Reading the interface of a minibinder against an Eikenella DUF5376 protein

The binder covers a mixed surface on its target, a DUF5376 family protein from Eikenella: a patch of aromatic side chains, bordered by acidic residues and a tyrosine-bearing loop. The binder is a helical protein of 75 residues. Every complex described here is a model, and every binding outcome is computed rather than measured.

Target sequence: MKLIYAYWFNPGYNQHEPICLSYEANERNLPSEPDHTTDFEEERILAALLGNSDSLYSAPFAKDKLNNPSVKRQLISTEGWDAEIVGDEVQMRFAFASEDPEDEDYQPILFLPRKEVAYAMEKWLAFLQRDIDPNYSEIIDTKEAYR

Starting binder: MTKEELKEELYKLLEKFEKEPYHDGLIPRVLKRKIKKGKLTTEDIKKMIKVASKEESKGNEIASDIIKIEKELLK

In silico complex, binder last:
Amino acid sequence: MKLIYAYWFNPGYNQHEPICLSYEANERNLPSEPDHTTDFEEERILAALLGNSDSLYSAPFAKDKLNNPSVKRQLISTEGWDAEIVGDEVQMRFAFASEDPEDEDYQPILFLPRKEVAYAMEKWLAFLQRDIDPNYSEIIDTKEAYR
Amino acid sequence: MTKEELKEELYKLLEKFEKEPYHDGLIPRVLKRKIKKGKLTTEDIKKMIKVASKEESKGNEIASDIIKIEKELLK
């Protein structure tokens, strides 16, 4: 999975904020606007989980649990994005998704490799701890987790 | 206010929340559909209170109004 960590100007709060985008979303919607897509591909849902994780509580907690091999099952959800560590996977879905496949709000559970989520979360926490710099960005390739 | 009147007010607030440029519009869009279909659950309301509380902490007044209506819906 490929992600971009950047800063964007949020006009609603009149300040620059950290933002996480999927690599594909960044090519279409450069950091001048939020990603409003309803496409729940692996990269997009991971980006949503990361982008809703804060540096004080949710990102440090998730990082510590993901990196602990004794943790076999753990909720690491954020507001609106359900995520659970289950063995070597993270099971993810939109929290308001319907479980009825005939509903237009249906979203299947996605299964992400735990090592890749752990890598992305560690890098996200490090990014959140930087001073805000509107000209700085990082491309994250989660396949680096296997090196 | 009746439960139906509260849901109508919530729909209007979600419409305003969706149109604001500083967050993604997916959650309010899905919740508006759930209201129209009569499928809004107590669990959906509780989850939305958590989402709105994060935005309220940043000074979002629409989020504050959403929380008030949603708390009334839970009574």

Each round mutates the template, meaning the best binder so far, and is compared with it.

1. Val51Tyr and Glu55Tyr both lie in binder helix 3. Val51 packs against target Glu79 and Phe96, while Glu55 has no lasting partner. Within the binder, these changes decrease predicted affinity. Tyr51 keeps Glu79 but loses Phe96, and Tyr55 finds no steady partner either. A large ring probably fits poorly where valine sat.

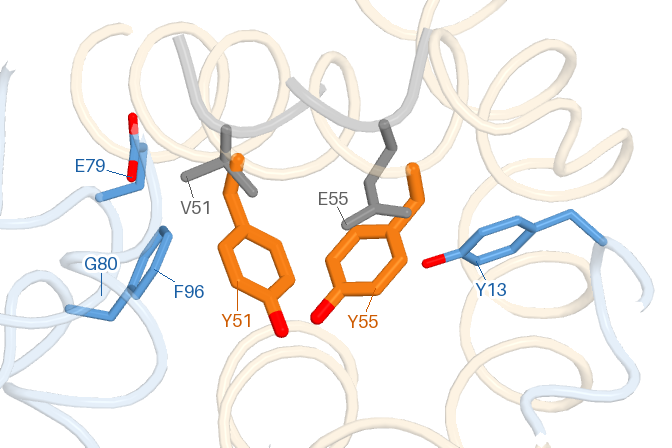
Val51Tyr and Glu55Tyr with target Tyr13, Glu79 and Phe96; old side chains are gray, new ones orange and target residues blue. Dashes in these pictures mark polar contacts in a single prediction; some don't hold up in repeat predictions, and the text doesn't count them.

2. Ile27Lys and Leu31Phe alter helix 2, where Ile27 rests on target Phe94 and Phe96, and Leu31 on Phe96. With both in place, predicted binding falls sharply. The model cannot place the binder reliably. Burying a charge against aromatic rings is a plausible cause, as is crowding by the phenylalanine.

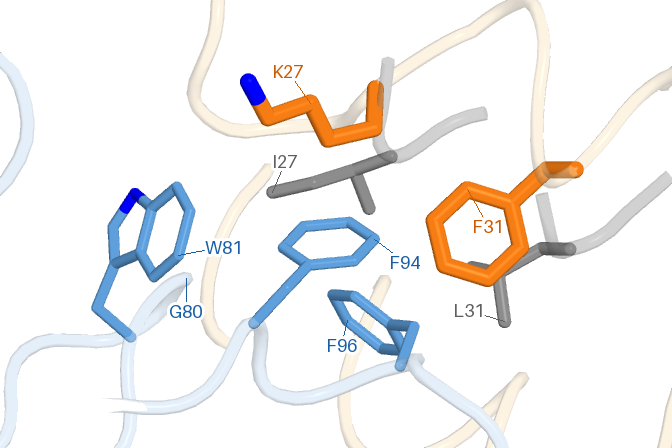
Ile27Lys and Leu31Phe with target Trp81, Phe94 and Phe96.

3. Asp44Ser and Val51Ile change helix 3 residues that touch target Phe96, with Val51 also reaching Glu79. The variant is likely to bind much less avidly than the template. Both new residues keep those contacts, but binder Met48 loses Phe96 and Lys47 stops packing on target Ala95. Even modest size changes may unsettle this face.

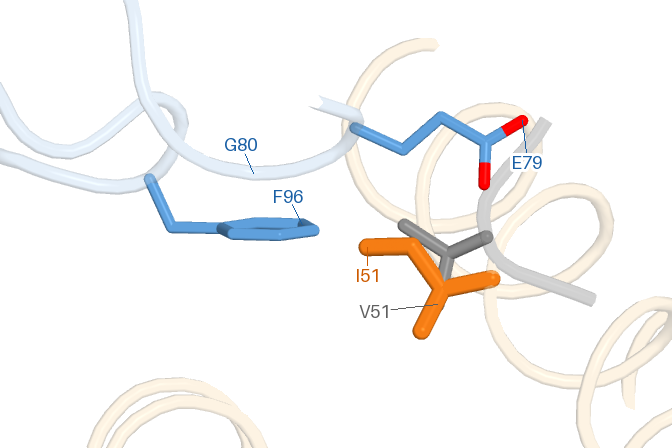
Val51Ile with target Glu79, Gly80 and Phe96.

4. Pro21Phe replaces a helix 1 residue that grazes target Trp8. Lys58Arg replaces a helix 3 residue that lies against target Tyr13 and forms a salt bridge with Glu17. According to the prediction, the pair makes the binder better at holding the target. The pose shifts: Phe21 packs on target Gly12 and Tyr13, Arg58 keeps the lysine's partners, and binder Glu20 and Glu55 gain hydrogen bonds to Gly12 and Tyr13 respectively. Fuller engagement of that loop probably helps. Both mutations enter the template.

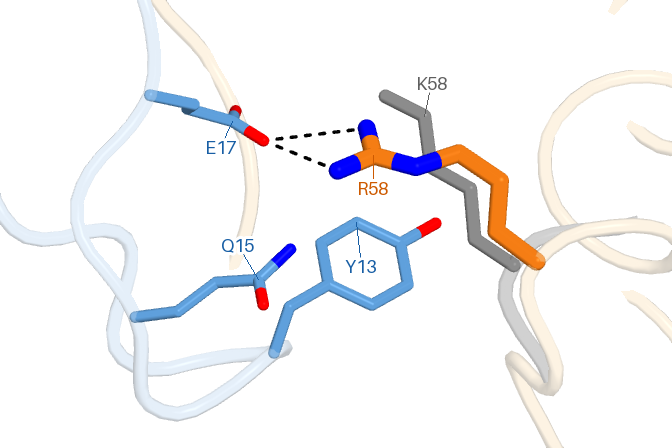
Lys58Arg with target Tyr13, Gln15 and Glu17.

5. Asn60Ser alters a loop residue touching target Tyr13, and Glu70Ser a helix 4 residue without a regular partner. Predicted binding is on par with that of the template, which stays unchanged. Ser60 still meets Tyr13, and position 70 remains uninvolved. Binder Phe21 leaves Gly12 and Tyr13 while Tyr22 gains target Ile19, suggesting that this edge has alternative arrangements of similar worth.

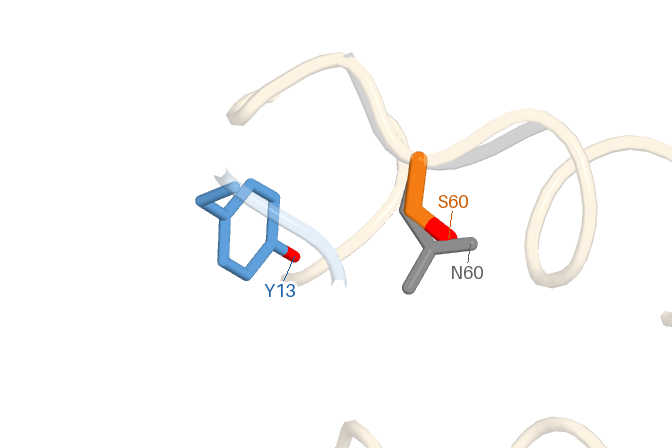
Asn60Ser with target Tyr13.

6. Arg29Glu changes a helix 2 residue that brushes target Thr37, and Arg58Leu replaces the partner of target Tyr13 and Glu17. Together they greatly decrease modelled affinity. Glu29 packs on target His36 and Leu58 on Gly12, but the Glu17 salt bridge disappears, as does binder Glu55's hydrogen bond to Tyr13. Removing positive charge probably costs heavily on so acidic a surface.

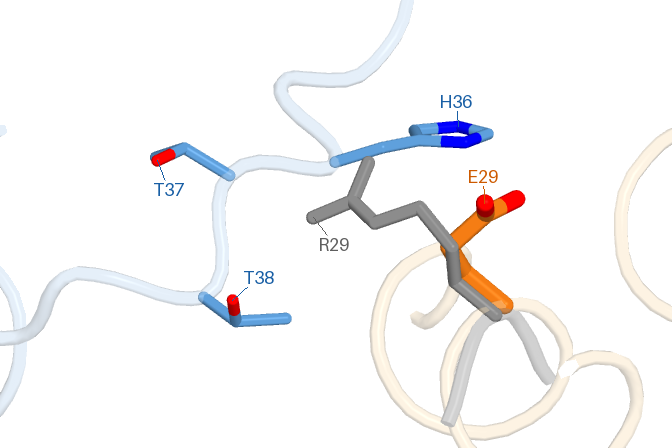
Arg29Glu with target His36, Thr37 and Thr38.

7. Ile27Lys is now paired with Lys39Glu. Ile27 sits on target Phe94 and Phe96, and the loop residue Lys39 pairs with target Asp103. With these mutations, computed binding drops steeply. In a shifted pose, Lys27 meets Trp81 and Phe94, while binder Leu26 loses target Phe40 and Trp81. Glu39 brings negative charge close to Asp103. Disturbed packing and repulsion could both contribute.

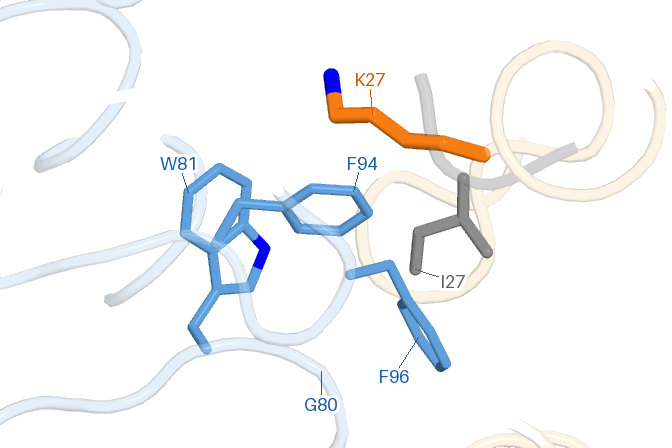
Ile27Lys with target Trp81, Phe94 and Phe96.

8. Phe21Met replaces the ring against target Gly12 and Tyr13, and Val30Asp a helix 2 residue on target Phe94. This variant is expected to bind less avidly than the template. The binder shifts, leaving Met21 only skimming target Pro34 and His36. Asp30 stays on Phe94, where a carboxylate near an aromatic ring and an acidic loop is probably unwelcome.

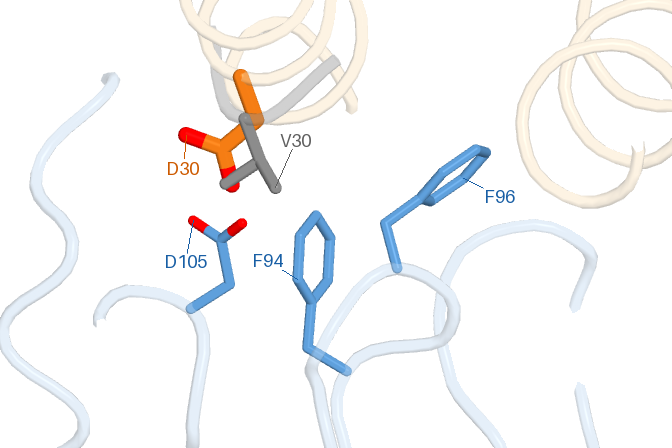
Val30Asp with target Phe94, Phe96 and Asp105.

9. Gly25Ser alters a loop residue that grazes target His36, and Val30Thr revisits the contact with Phe94. The prediction is that the binder becomes better at holding the target. Ser25 lightly touches target His36, Thr37 and Thr38, and Thr30 stays on Phe94. Threonine keeps valine's branched shape without aspartate's charge. The contacts do not clearly explain the gain, since the rearrangement around Phe21 also occurred in round 5. Both mutations are carried forward.

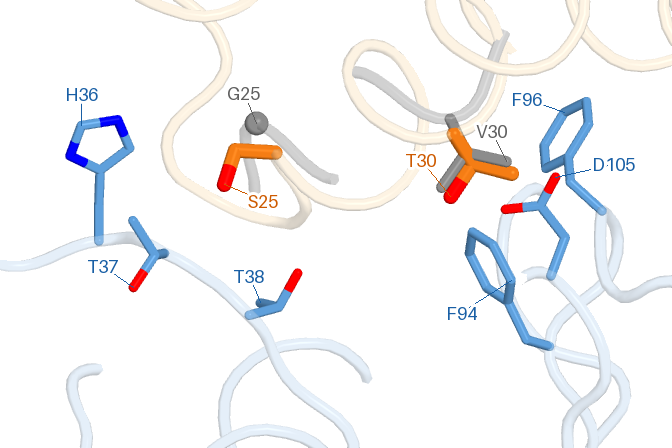
Val30Thr and Gly25Ser with target His36, Thr37, Thr38 and Phe94.

10. Asp24Ser changes a loop residue hydrogen-bonded to target Trp81. Lys34Val changes a helix 2 residue that bonds to the backbone of target Phe96 and packs on Asp105. Predicted binding is far weaker than the template's, and no dependable pose emerges. Valine's side chain cannot donate lysine's hydrogen bond, and serine may be a poor substitute beside Trp81.

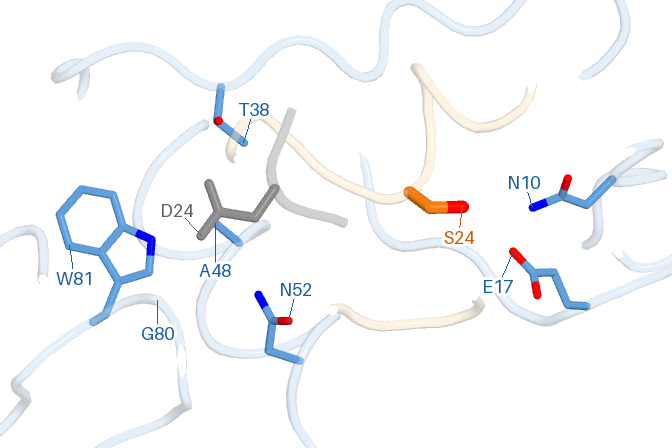
Asp24Ser, laid onto the template's pose, with target Thr38, Asn52 and Trp81.

11. Ser25His and Val51Ala replace, respectively, a light contact with target His36 through Thr38 and a packing contact with Glu79. These changes lower the binder's predicted affinity. His25 has no persistent partner. Ala51 still touches Glu79, but binder Lys47 no longer packs on target Ala95. Alanine may be too small to seat helix 3 as valine does.

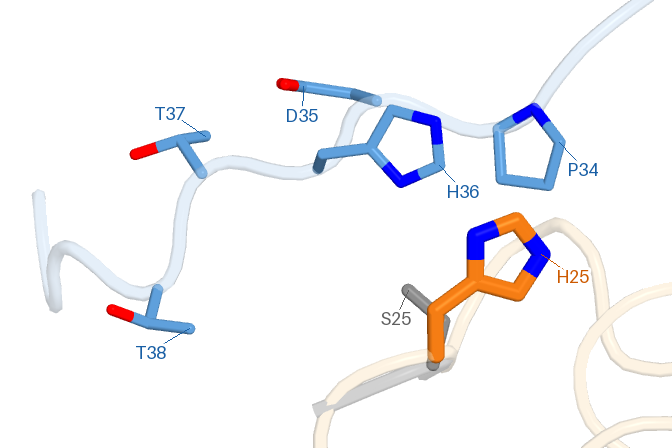
Ser25His with target His36, Thr37 and Thr38.

12. Glu18Asp shortens a helix 1 residue that just reaches target His36. Ile27Leu reshapes the side chain lying on target Gly80, Phe94 and Phe96. With the pair in place, modelled binding falls a long way. Asp18 is out of steady contact, and Leu27 keeps both phenylalanines but loses Gly80. Isoleucine's exact shape may matter, though aspartate, a poor helix former, could share the blame.

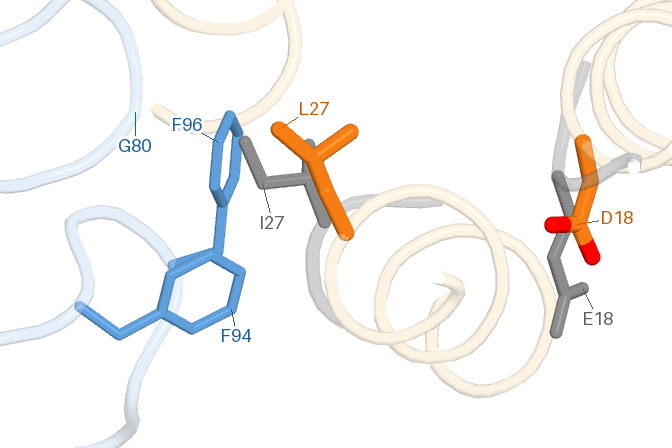
Ile27Leu and Glu18Asp with target Gly80, Phe94 and Phe96.

13. Ile27Trp enlarges that same side chain, while Lys34Glu reverses the charge of the residue meeting target Asp105 and the Phe96 backbone. The variant is likely to bind far less avidly than the template. Its position on the target is uncertain. Tryptophan probably overfills the site, and glutamate would face an acidic loop without lysine's hydrogen-bond donor.

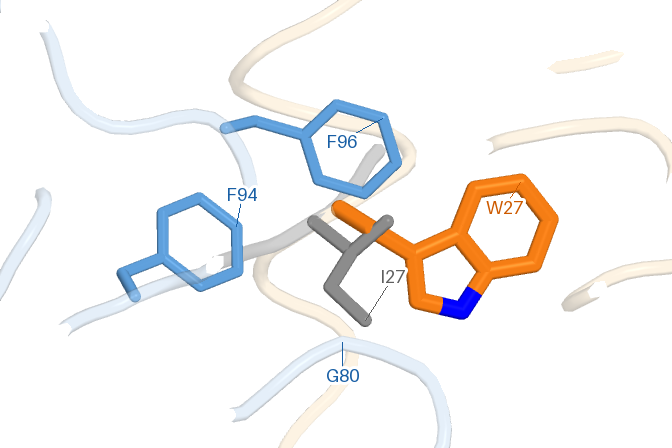
Ile27Trp with target Gly80, Phe94 and Phe96.

14. Lys47Leu and Glu55Thr alter helix 3. Lys47 packs on target Ala95 and Phe96 and bonds to the Ala95 backbone, while Glu55 hydrogen-bonds to target Tyr13. According to the prediction, the binder becomes much worse at holding the target. Leu47 preserves only the packing, Thr55 scarcely reaches Tyr13, and binder Asn60 loses its own bond to Tyr13 as the pose moves. The lost hydrogen bonds probably helped position the helix.

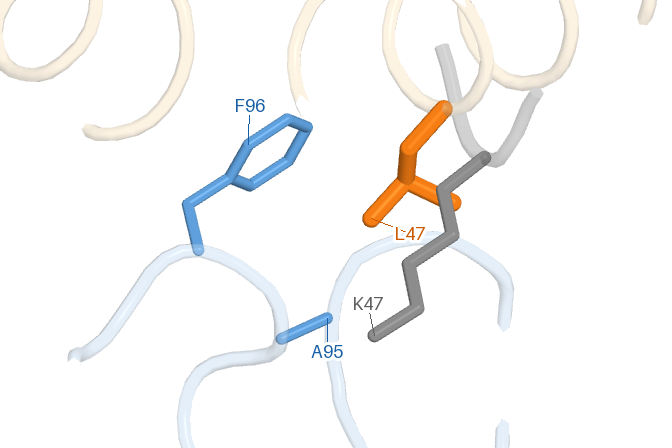
Lys47Leu with target Ala95 and Phe96.

15. Tyr22Leu replaces a loop residue touching target Trp8, Asn10, Ile19 and His36. Lys34Ile replaces the partner of target Asp105 and the Phe96 backbone. Computed binding is far weaker than that of the template, with no trustworthy placement. Every replacement of Lys34 so far has ended this way, which casts suspicion on its loss, although another mutation always accompanies it.

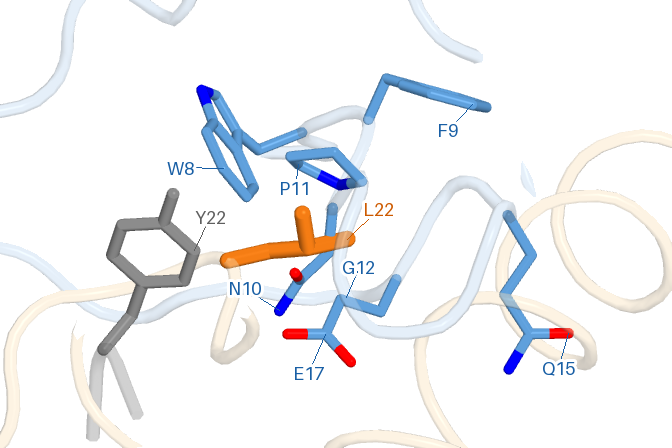
Tyr22Leu, laid onto the template's pose, with target Trp8, Asn10 and Pro11.

16. Tyr22Ile removes the same tyrosine. Leu26Pro changes the first residue of helix 2, which packs on target Thr38, Phe40, Trp81 and Phe94. These changes increase the binder's predicted affinity. In the shifted pose, Ile22 has no stable contact, Pro26 keeps the aromatic partners and trades Thr38 for Asp39, and binder Phe21 returns to target Gly12 and Tyr13. Proline suits a helix's first turn and may stiffen this one. Tyr22 is evidently dispensable here, which points further toward Lys34 in round 15. Both mutations join the template.

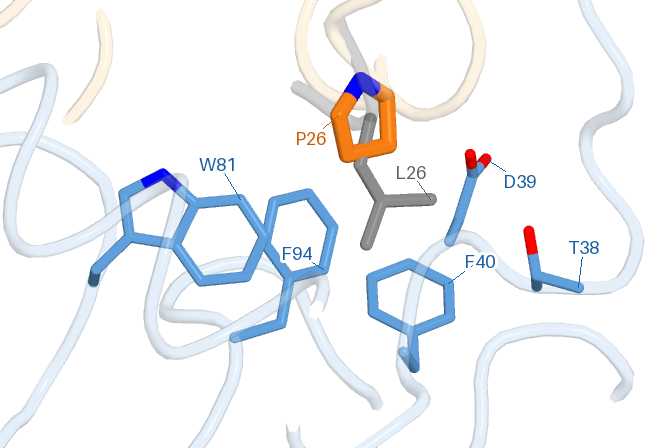
Leu26Pro with target Asp39, Phe40, Trp81 and Phe94.

17. Val51Gln changes the contact with target Glu79 and Phe96, and Arg58Leu the contact with Tyr13 and Glu17. With both present, predicted binding falls sharply. Gln51 and binder Met48 lose Phe96, while Leu58 touches Tyr13 but cannot pair with Glu17. Helix 3 is probably loosened at both sites.

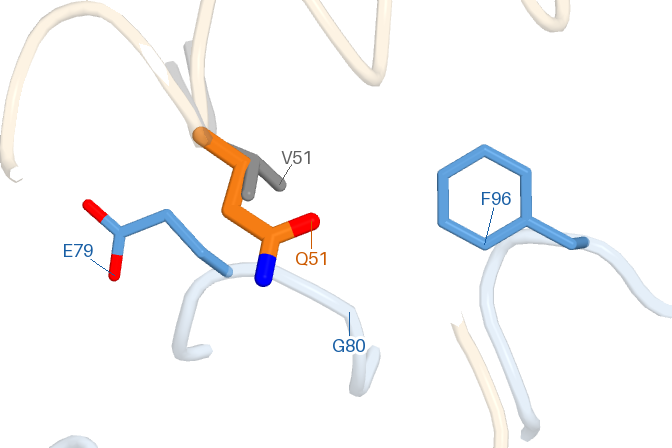
Val51Gln with target Glu79, Gly80 and Phe96.

18. Thr30His and Asp44Met enlarge residues resting on target Phe94 and Phe96, respectively. The variant is expected to bind much less avidly than the template. Met44 stays on Phe96, and His30 spreads onto Phe96 and Asp105. Binder Lys34 gains salt bridges to target Glu104 and Asp105 but loses its Phe96 backbone bond, and Lys39 switches from Asp103 to Glu104. The added bulk probably displaces interactions worth more than their replacements.

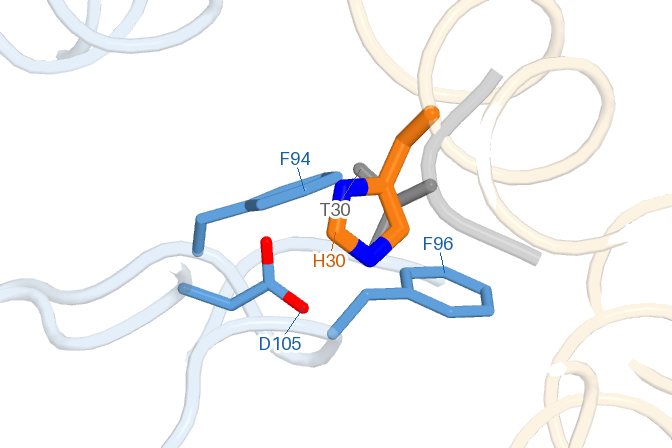
Thr30His with target Phe94, Phe96 and Asp105.

The best design comes from round 16 and carries Pro21Phe, Tyr22Ile, Gly25Ser, Leu26Pro, Val30Thr and Lys58Arg. It is predicted to bind far better than the starting binder, with a confidently modelled interface.

Final binder: MTKEELKEELYKLLEKFEKEFIHDSPIPRTLKRKIKKGKLTTEDIKKMIKVASKEESRGNEIASDIIKIEKELLK

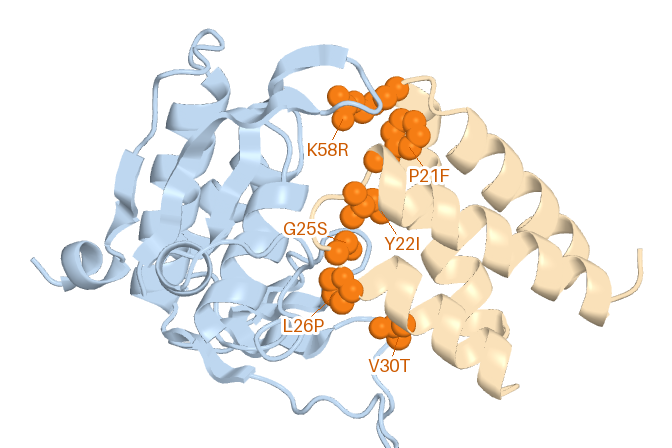
The final complex, with the target pale blue, the binder pale orange and side chains that differ from the start as orange spheres.

What does this target want? Because the mutations came in pairs, preferences at single positions remain inferences. Over target Phe40, Trp81, Phe94 and Phe96, the predictions favor closely fitted, uncharged side chains: binder Pro26, Ile27, Thr30, Leu31, Met48 and Val51. Every variant replacing Ile27 or Val51 is predicted to bind worse, even with conservative substitutions.

Around that patch, the predictions favor long, positive side chains. Binder Lys34 and Lys47 bond to the target backbone at Phe96 and Ala95. Arg33, Lys37 and Lys39 meet the target's Asp103 to Asp105 loop, while Arg29, Lys54 and Arg58 pair with target Asp39, Glu79 and Glu17. At the target's Gly12 and Tyr13 loop, the favored design offers the Phe21 ring and hydrogen bonds from Glu20, Glu55 and Asn60.

The predictions argue against adding charge or bulk over the aromatic patch, facing the acidic rim with further carboxylates, and trading binder Lys34, Lys47 or Arg58 for purely hydrophobic side chains.